The target was a DUF3892 domain-containing protein from Methanothrix.

Target sequence: MTTDLVIIAVNYNKIKKHIENVKGSGGLIFSRQEVVNLLKSGKKITTVQGAEVSIVNVHGIEYIRTDKNSIEEDNLGELPTF

Starting antibody Fv, with heavy and light chains each numbered sequentially: VH: EVQLVESGGGLVKPGGSLRLSCAASGFTFKDYDMHWVRQAPGKGLEWVSSILSGDGFPYYADSVKGRFTISRDNSGNSLFLQMNSLRVEDTAVYYCARETILSSGGIREAVIDNWGQGTLVTVSS VL: QSVLTQTPSASGTPGQRVTISCSGSRSNSRLYSVYWFQQFPGAAPQLLIYRDDERLSGVPARFSGSKSDTSASLAISGLRSEDEAHYYCAAYYYGDVGMVFGGGTKVTVL

Predicted structure:
């Protein structure tokens, strides 16, 4: 089993303090929604620390997380920011 | 108008230290991820280290990890590379390089778009 | 760690087409985006091609790139004397953090 995307850094929205973009190990930049769409298509996504990224649905809103907790925010762990 | 000017290279004995600087102008330095790339005489290019614009998180090539430290001074528009425990194989021209995000066909990608002129580091007895 | 393999030299006469290859050194490793840099003697590298086949603004159309999973090519059609330089490919292996570079190809115009 191979990982389709390894996230090495995150970019936060300054106003709302949520993930806006991620940087992949291959130099590609994905929006938060693009990451959600990749996960829905069956792609395997991890962070550079090796944690698997999943969608967590809380009250009809989709979040991306590595811990699978039902908390109303994105959380990919402690990643570098860009 | 983007300019990157490296300095601090020179001759040093094995085991010695040098600190390289890169002065940046013509862009908002604090917003850009930055890199050091080196080229040994007559050889190809080798990525050395990167530093992110957000929190200043560093990455290192295995060949320099533990010996080199990348840093930045955003208020002074400067990038640095502290090189300790230098070895003969560290002899190279060291380039400061800027990364930007380009978009084409709806796909966004980080690319190195600007390089300095390089500064020569020679490690020799 | 891994080095991209390039042929060390290529040559042609003005007007000819020259092709430079770049391949991954790890068996069955996939390449992500491939970049091509041009370097004249005494100068820093300059980006020509990013994301396999996208020319940077101002790069002549006679430069073209292509890629498969484990290899890439740069072609120079209508070769001109000013194309004499070293050319480097660069890429990420799938899942890697750091960029790797090829050893370079010297293009000579005869």
């Amino acid at each position: 089993m191979t990982t389709d995307l390894v996230i090495i850094a995150v970019n936060y929205n300054k106003i709302k303090k949520h993930i806006e973009n991620v940087k992949g190990s291959g130099g590609l930049i994905f929006s938060r929604q693009e990451v959600v769409n990749l996960l829905k298509s069956g792609k395997k996504i991890t962070t550079v620390q090796g944690a698997e990224v999943s969608i967590v649905n809380v009250h009809g809103i989709e979040y991306i997380r590595t811990d699978k907790n039902s908390i109303e925010e994105d959380n990919l762990g402690e990643l570098p920011t860009f | 108008e983007v300019q990157l000017v490296e300095s601090g290279g020179g001759l040093v004995k094995p085991g010695g230290s040098l600190r390289l600087s890169c002065a940046a102008s013509g862009f908002t330095f604090k917003d850009y991820d930055m890199h050091w790339v080196r080229q040994a005489p007559g050889k190809g290019l080798e990525w050395v280290s990167s530093i992110l614009s957000g929190d200043g998180f560093p990455y290192y090539a295995d060949s320099v990890k533990g010996r080199f430290t990348i840093s930045r001074d955003n208020s002074g528009n400067s990038l640095f590379l502290q090189m300790n425990s230098l070895r003969v194989e560290d002899t190279a021209v060291y380039y400061c390089a800027r990364e930007t995000i380009l978009s084409s066909g709806g796909i966004r990608e980080a690319v190195i778009d600007n390089w300095g002129q390089g500064t020569l580091v020679t490690v020799s007895s | 760690q891994s080095v991209l393999t390039q042929t060390p030299s290529a040559s042609g006469t003005p007007g000819q087409r020259v092709t430079i290859s770049c391949s991954g050194s790890r068996s069955n490793s996939r390449l992500y985006s491939v970049y091509w840099f041009q370097q004249f003697p005494g100068a820093a590298p300059q980006l020509l091609i990013y994301r396999d086949d996208e020319r940077l603004s101002g790069v002549p159309a006679r430069f073209s790139g292509s890629k498969s999973d484990t290899s890439a090519s740069l072609a120079i059609s209508g070769l001109r004397s000013e194309d004499e330089a070293h050319y480097y490919c660069a890429a990420y292996y799938y899942g890697d953090v750091g960029m790797v570079f090829g050893g370079g190809t010297k293009v000579t115009v005869l």

All structures and effects on binding came from computational prediction, and none was measured.

## Mutant 1

Heavy D55W with light Y32W scored below the parent, the starting design. Heavy Asp55 had lain against target Pro80 and Thr81, forming hydrogen bonds with the latter, while light Tyr32 rested on target Gly26. The mutant could not be placed reliably. Either bulky indole may have crowded a close contact.

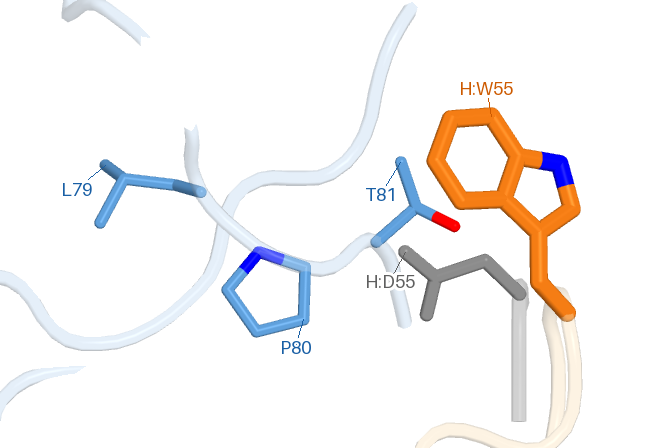
Heavy D55W near target Leu79, Pro80 and Thr81, with the old side chain gray, the new one orange and target residues blue. Throughout, dashed lines are the polar contacts of just the one model drawn; the discussion ignores those that don't recur across predictions.

## Mutant 2

Heavy E109Y with light Y94G and D96E was a far poorer predicted binder. Heavy Glu109 had contacted target Leu28, whereas light Tyr94 only grazed target Thr3, and light Asp96 target Ser25 and Gly26. No dependable binding mode emerged, and the loss could not be assigned to one edit.

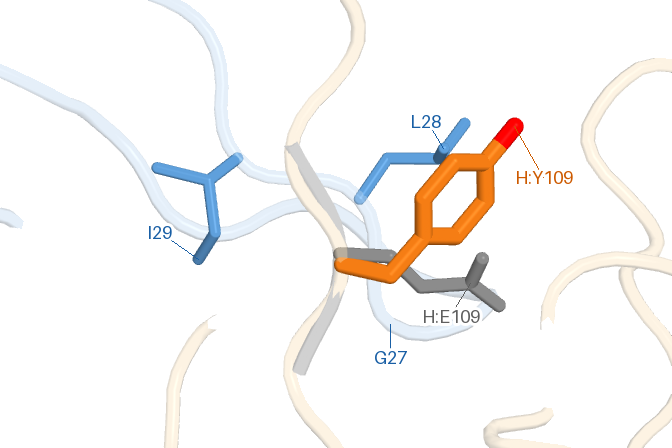
Heavy E109Y beside target Gly27, Leu28 and Ile29.

## Mutant 3

Combining heavy G54S and light Y94D was predicted to be strongly deleterious. Heavy Gly54 had formed a main-chain hydrogen bond with target Thr81, while light Tyr94 was peripheral. The new complex was uncertain. A side chain at heavy 54 may have disturbed the CDR-H2 turn, although the added light-chain charge could also have been responsible.

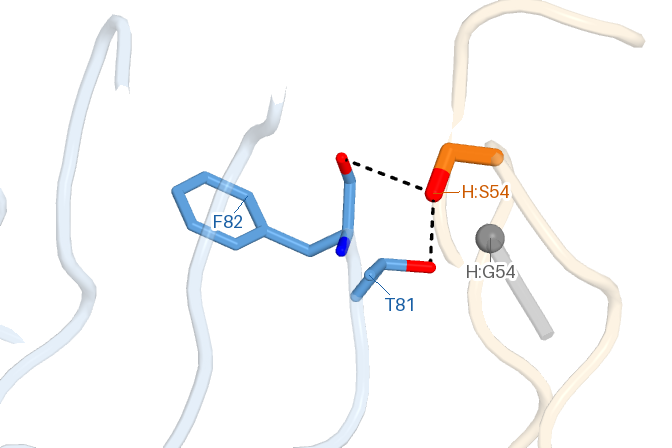
Heavy G54S near target Thr81 and Phe82.

## Mutant 4

Heavy E109M with heavy A110N scored far below the parent. These CDR-H3 neighbors had followed the target chain, with Glu109 against target Leu28 and Ala110 bonded to target Gly27 through the backbone. The mutant had no credible placement, perhaps because such close pairing left little room for asparagine, though neither edit was tested alone.

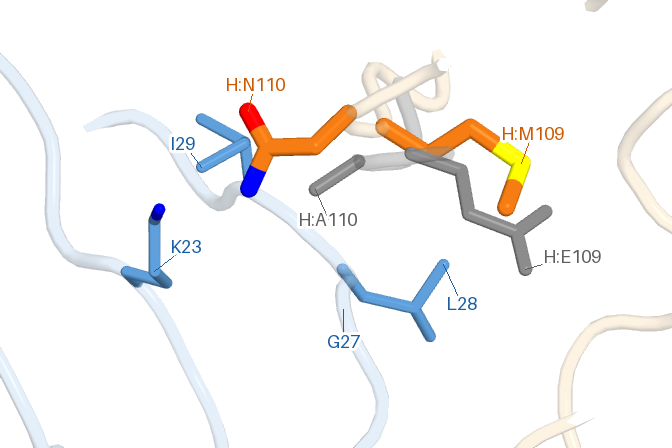
Heavy E109M and A110N with target Lys23, Gly27, Leu28 and Ile29.

## Mutant 5

Heavy Y59D alone was expected to give a much weaker binder. Tyr59, in CDR-H2, had made a hydrogen bond to the backbone of target Ile8, and without it the model found no convincing complex. Aspartate was probably too short to span that gap, and it put a charge in place of an aromatic ring.

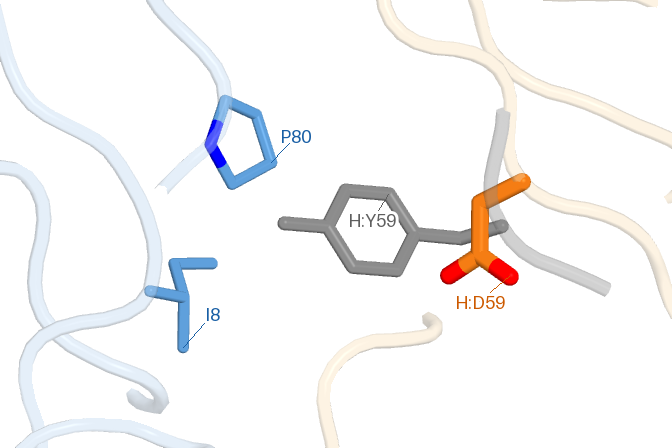
Heavy Y59D with target Ile8 and Pro80.

## Mutant 6

The single edit heavy S53G was far inferior by the score. Ser53 had only brushed target Thr81 and Phe82, so its contacts did not explain why the binding mode became uncertain. A second consecutive glycine may have loosened the loop that held target Pro80 and Thr81.

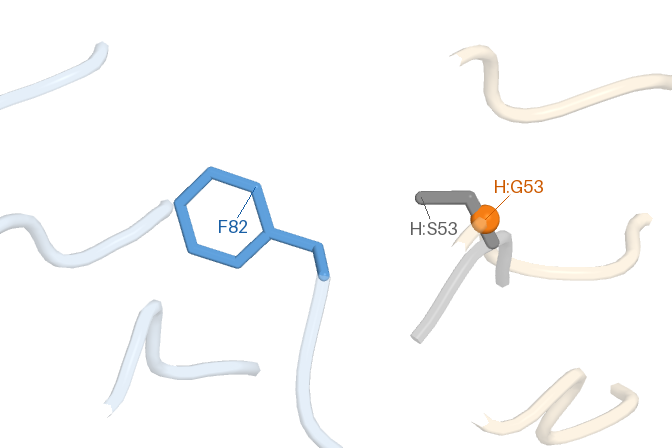
Heavy S53G near target Phe82.

## Mutant 7

Heavy D33N with light D96N gave a much poorer predicted binder, with no reliable orientation. Each edit removed a negative charge while nearly preserving shape. Heavy Asp33 had formed a salt bridge with target Lys23, whereas light Asp96 made only marginal contacts, so the lost salt bridge was the likelier cause.

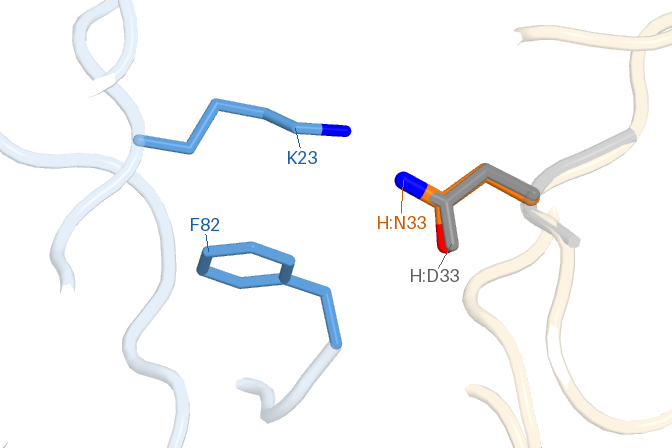
Heavy D33N, overlaid on the parent's pose, with target Lys23 and Phe82.

## Mutant 8

Light G95N was predicted to be beneficial and became the parent. Gly95, in CDR-L3, had skimmed target Val6 and Ser25. Asn95 kept those contacts and just reached target Val48. So faint an addition hardly explained the gain, and replacing glycine may also have steadied the loop.

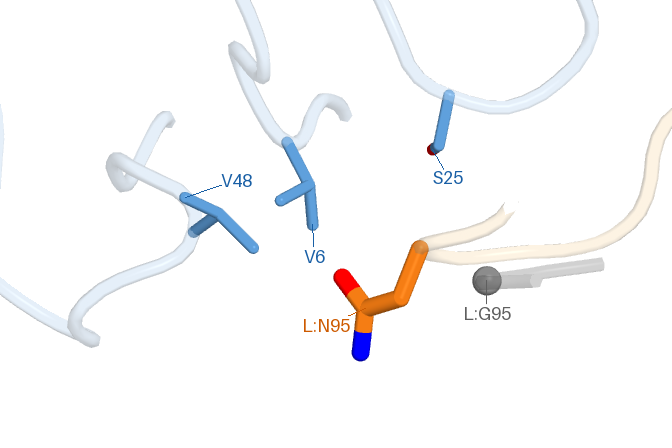
Light G95N with target Val6, Ser25 and Val48, the old binder overlaid on the new pose.

## Mutant 9

Light Y92I with light Y94F scored above the parent and was carried forward. Both positions lost contact: Ile92 only grazed target Gly26 and Gly27, where Tyr92 had packed, and Phe94 gave up a slight contact with target Val6 and Ser25. Between them, however, the unedited light Tyr93 now lay against target Ile8 and Lys23 and formed a hydrogen bond with the lysine. The pair apparently let CDR-L3 rearrange and bring this tyrosine into the interface.

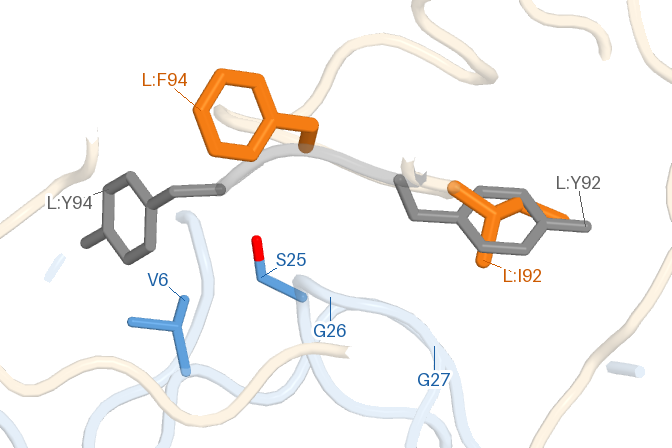
Light Y92I and Y94F with target Val6, Ser25, Gly26 and Gly27.

## Mutant 10

Heavy F57H with light L31S and V97T was a better predicted binder and replaced the parent. Heavy His57 preserved the ring contact that Phe57 had made with target Pro80. Light Leu31 had brushed target Asp4, Ser25, Gly26 and Leu28, but the smaller serine reached only Gly26. Neither valine nor threonine at light 97 touched the target consistently. Meanwhile, light Asp96 gained packing against target Ile8 and a hydrogen bond to target Ser25. The benefit may thus have been indirect, and no single edit could be credited.

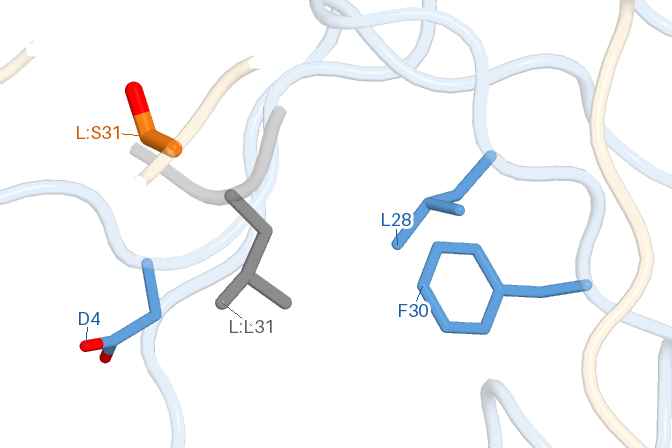
Light L31S with target Asp4, Leu28 and Phe30.

## Mutant 11

Heavy D33I with heavy R108I was expected to bind far more weakly, and its placement was unresolved. Asp33 had paired with target Lys23. Arg108 had formed a salt bridge with target Glu34, a hydrogen bond with target Asn21, and both packing and a backbone bond with target Ile29. Isoleucine could supply neither charge, which probably left the target's polar groups without partners.

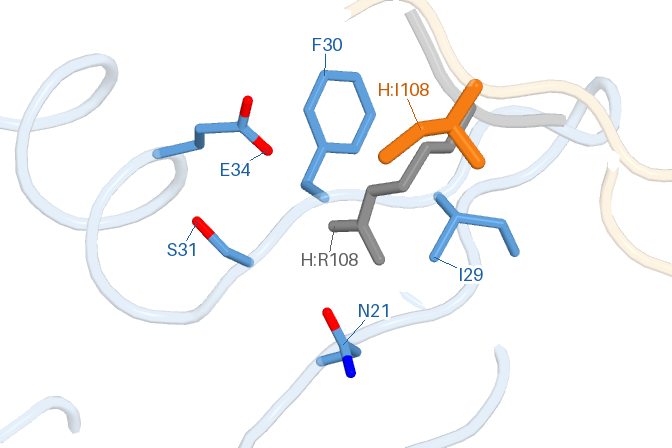
Heavy R108I, overlaid on the parent's pose, with target Asn21, Ile29, Phe30, Ser31 and Glu34.

## Mutant 12

Heavy L52I and H57Y with light Y93M scored far below the parent, and no trustworthy complex was obtained. Heavy Leu52 had covered target Pro80 and Thr81, with heavy His57 also against the proline. Light Tyr93 had contacted target Ile8, Lys23 and Gly27, with hydrogen bonds to Lys23 and the Gly26 backbone. Methionine lacked its ring and hydroxyl, but the reshaped CDR-H2 side chains may also have contributed.

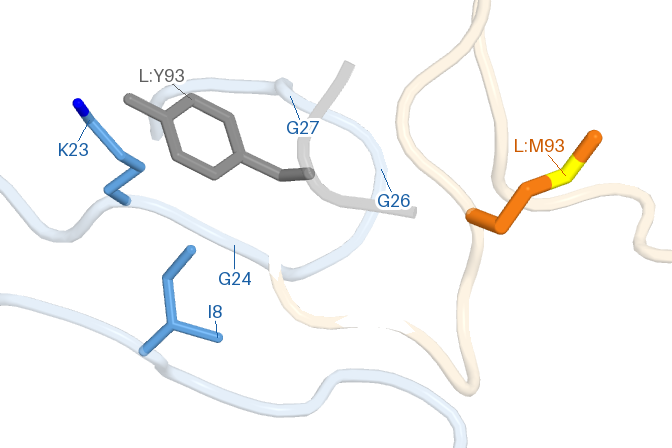
Light Y93M, overlaid on the parent's pose, with target Ile8, Lys23, Gly24, Gly26 and Gly27.

## Mutant 13

Heavy E109Y with light S31L and Y93L was greatly inferior by the score. Heavy Tyr109 still met target Leu28, while light Leu31 lost the serine's slight contact with target Gly26. Light Leu93 kept only a faint touch on that glycine, and light Asp96 lost target Ile8, Ser25 and Val48. Light Ile92 settled against target Gly26 but evidently did not compensate. Removing Tyr93 seemed the most plausible cause.

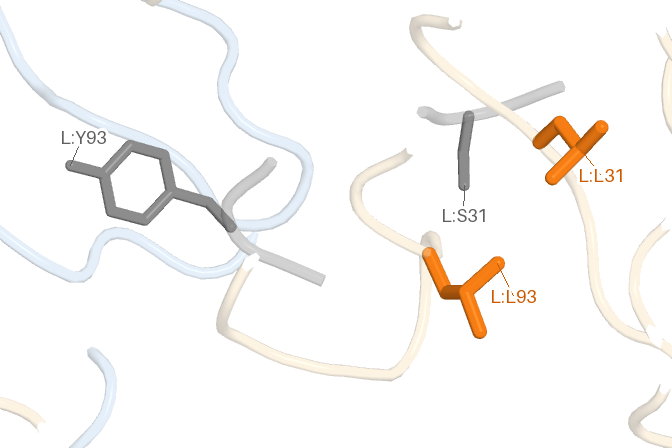
Light Y93L and S31L, the old binder overlaid on the new pose, with no target residue close enough to be drawn.

## Mutant 14

Heavy E109Q was predicted to be neutral, and the parent was retained. Gln109 exchanged packing against target Leu28 for hydrogen bonds to the backbone of target Gly26 and Gly27, plausibly because an amide can donate where a carboxylate cannot. Light Asp96 lost its contacts with target Ile8 and Ser25, possibly offsetting the gain.

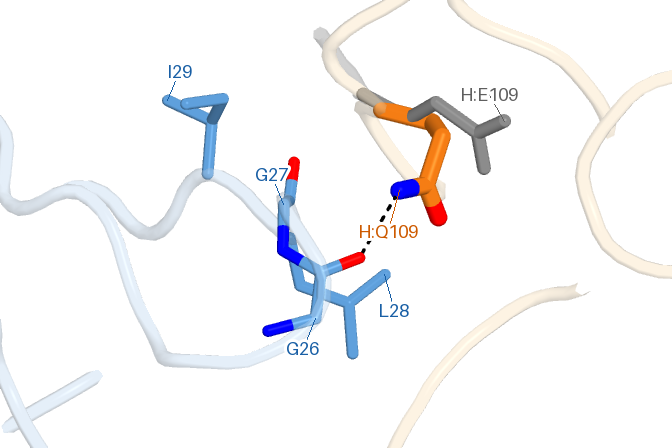
Heavy E109Q with target Gly26, Gly27, Leu28 and Ile29.

## Mutant 15

Heavy G54L with light Y93Q gave a far poorer predicted binder that could not be positioned with confidence. Leucine added bulk where heavy Gly54 had met the backbone of target Thr81, and glutamine removed the light Tyr93 ring from target Ile8, Lys23 and Gly27. Either change might have sufficed.

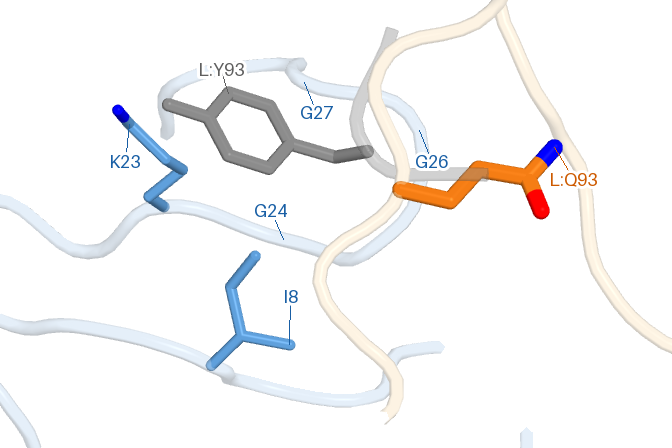
Light Y93Q with target Ile8, Lys23, Gly24, Gly26 and Gly27.

## Mutant 16

Heavy E109Q with light S33N scored level with the parent and was not kept. Heavy Gln109 again bonded to the backbone of target Gly26 and Gly27, and also packed against Gly27. Light Asn33 formed a hydrogen bond to the backbone of target Gly26, which Ser33 had only skimmed. Light Asp96 again lost target Ile8 and Ser25, suggesting a trade of contacts.

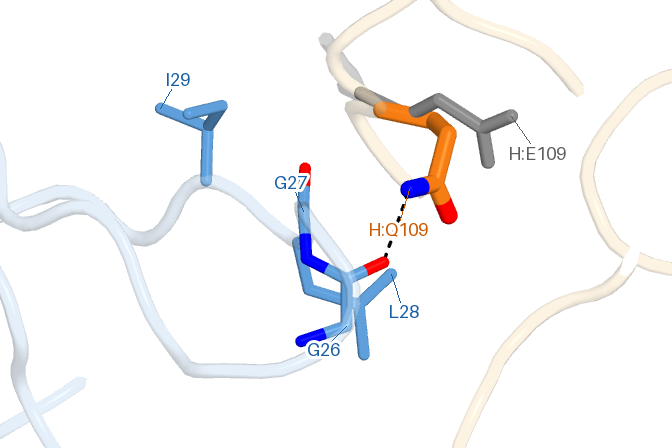
Heavy E109Q with target Gly26, Gly27, Leu28 and Ile29.

## Mutant 17

Light S33N alone left predicted binding essentially unchanged, so the parent stood. Like serine, the asparagine only grazed target Gly26 and Leu28. The hydrogen bond seen alongside heavy Gln109 did not form.

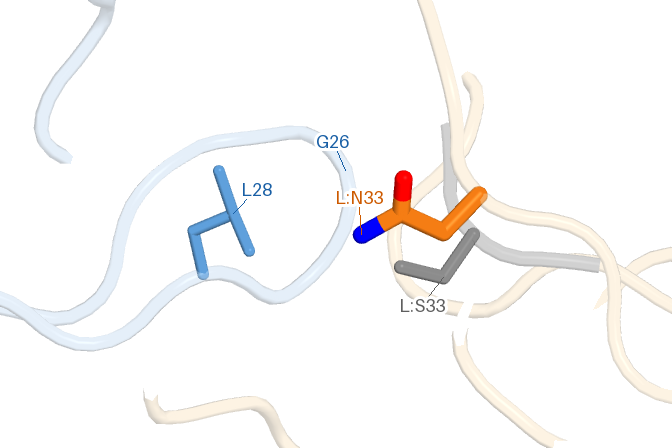
Light S33N near target Gly26 and Leu28.

## Final design

The best design was mutant 10, which carried heavy F57H and light L31S, Y92I, Y94F, G95N and V97T. It scored far above the starting design, and its interface was predicted with confidence.

Final sequence: VH: EVQLVESGGGLVKPGGSLRLSCAASGFTFKDYDMHWVRQAPGKGLEWVSSILSGDGHPYYADSVKGRFTISRDNSGNSLFLQMNSLRVEDTAVYYCARETILSSGGIREAVIDNWGQGTLVTVSS VL: QSVLTQTPSASGTPGQRVTISCSGSRSNSRSYSVYWFQQFPGAAPQLLIYRDDERLSGVPARFSGSKSDTSASLAISGLRSEDEAHYYCAAIYFNDTGMVFGGGTKVTVL

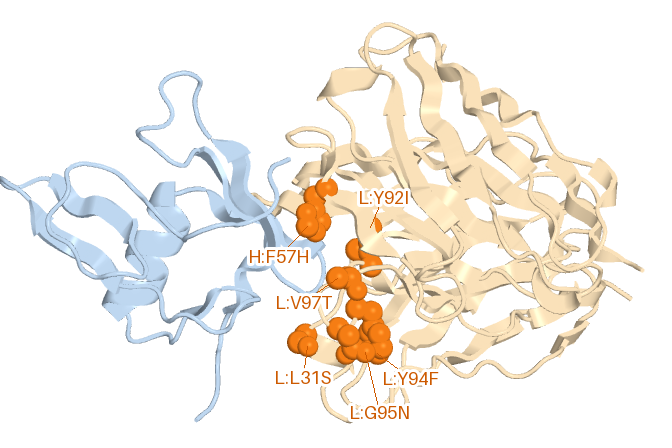
The final complex, with the target pale blue, the binder pale orange and side chains differing from the start as orange spheres.

The predictions favored complementary charges: acidic heavy Asp33 and Glu99 at target Lys23, and a long basic heavy Arg108 reaching target Glu34 and Asn21. Heavy Arg108 and Ala110 paired with the backbone of target Ile29 and Gly27, supported by hydrophobic heavy Ile101, while heavy 109 accepted glutamate or glutamine. At target Pro80 and Thr81, the preferred CDR-H2 retained Leu52, Ser53, Gly54 and Asp55, with a phenylalanine or histidine ring at 57. In the light chain, the favored arrangement set the ring and hydroxyl of Tyr93 against target Ile8 and Lys23, with Asp96 near target Ile8, Ser25 and Val48.

The clearest edits to avoid, by prediction, were glycine at heavy 53 and aspartate at heavy 59, each costly alone. Removing the salt-bridging charges, enlarging heavy 54, 55 or 110, and replacing light Tyr93 were also disfavored, although these were tested only alongside other edits.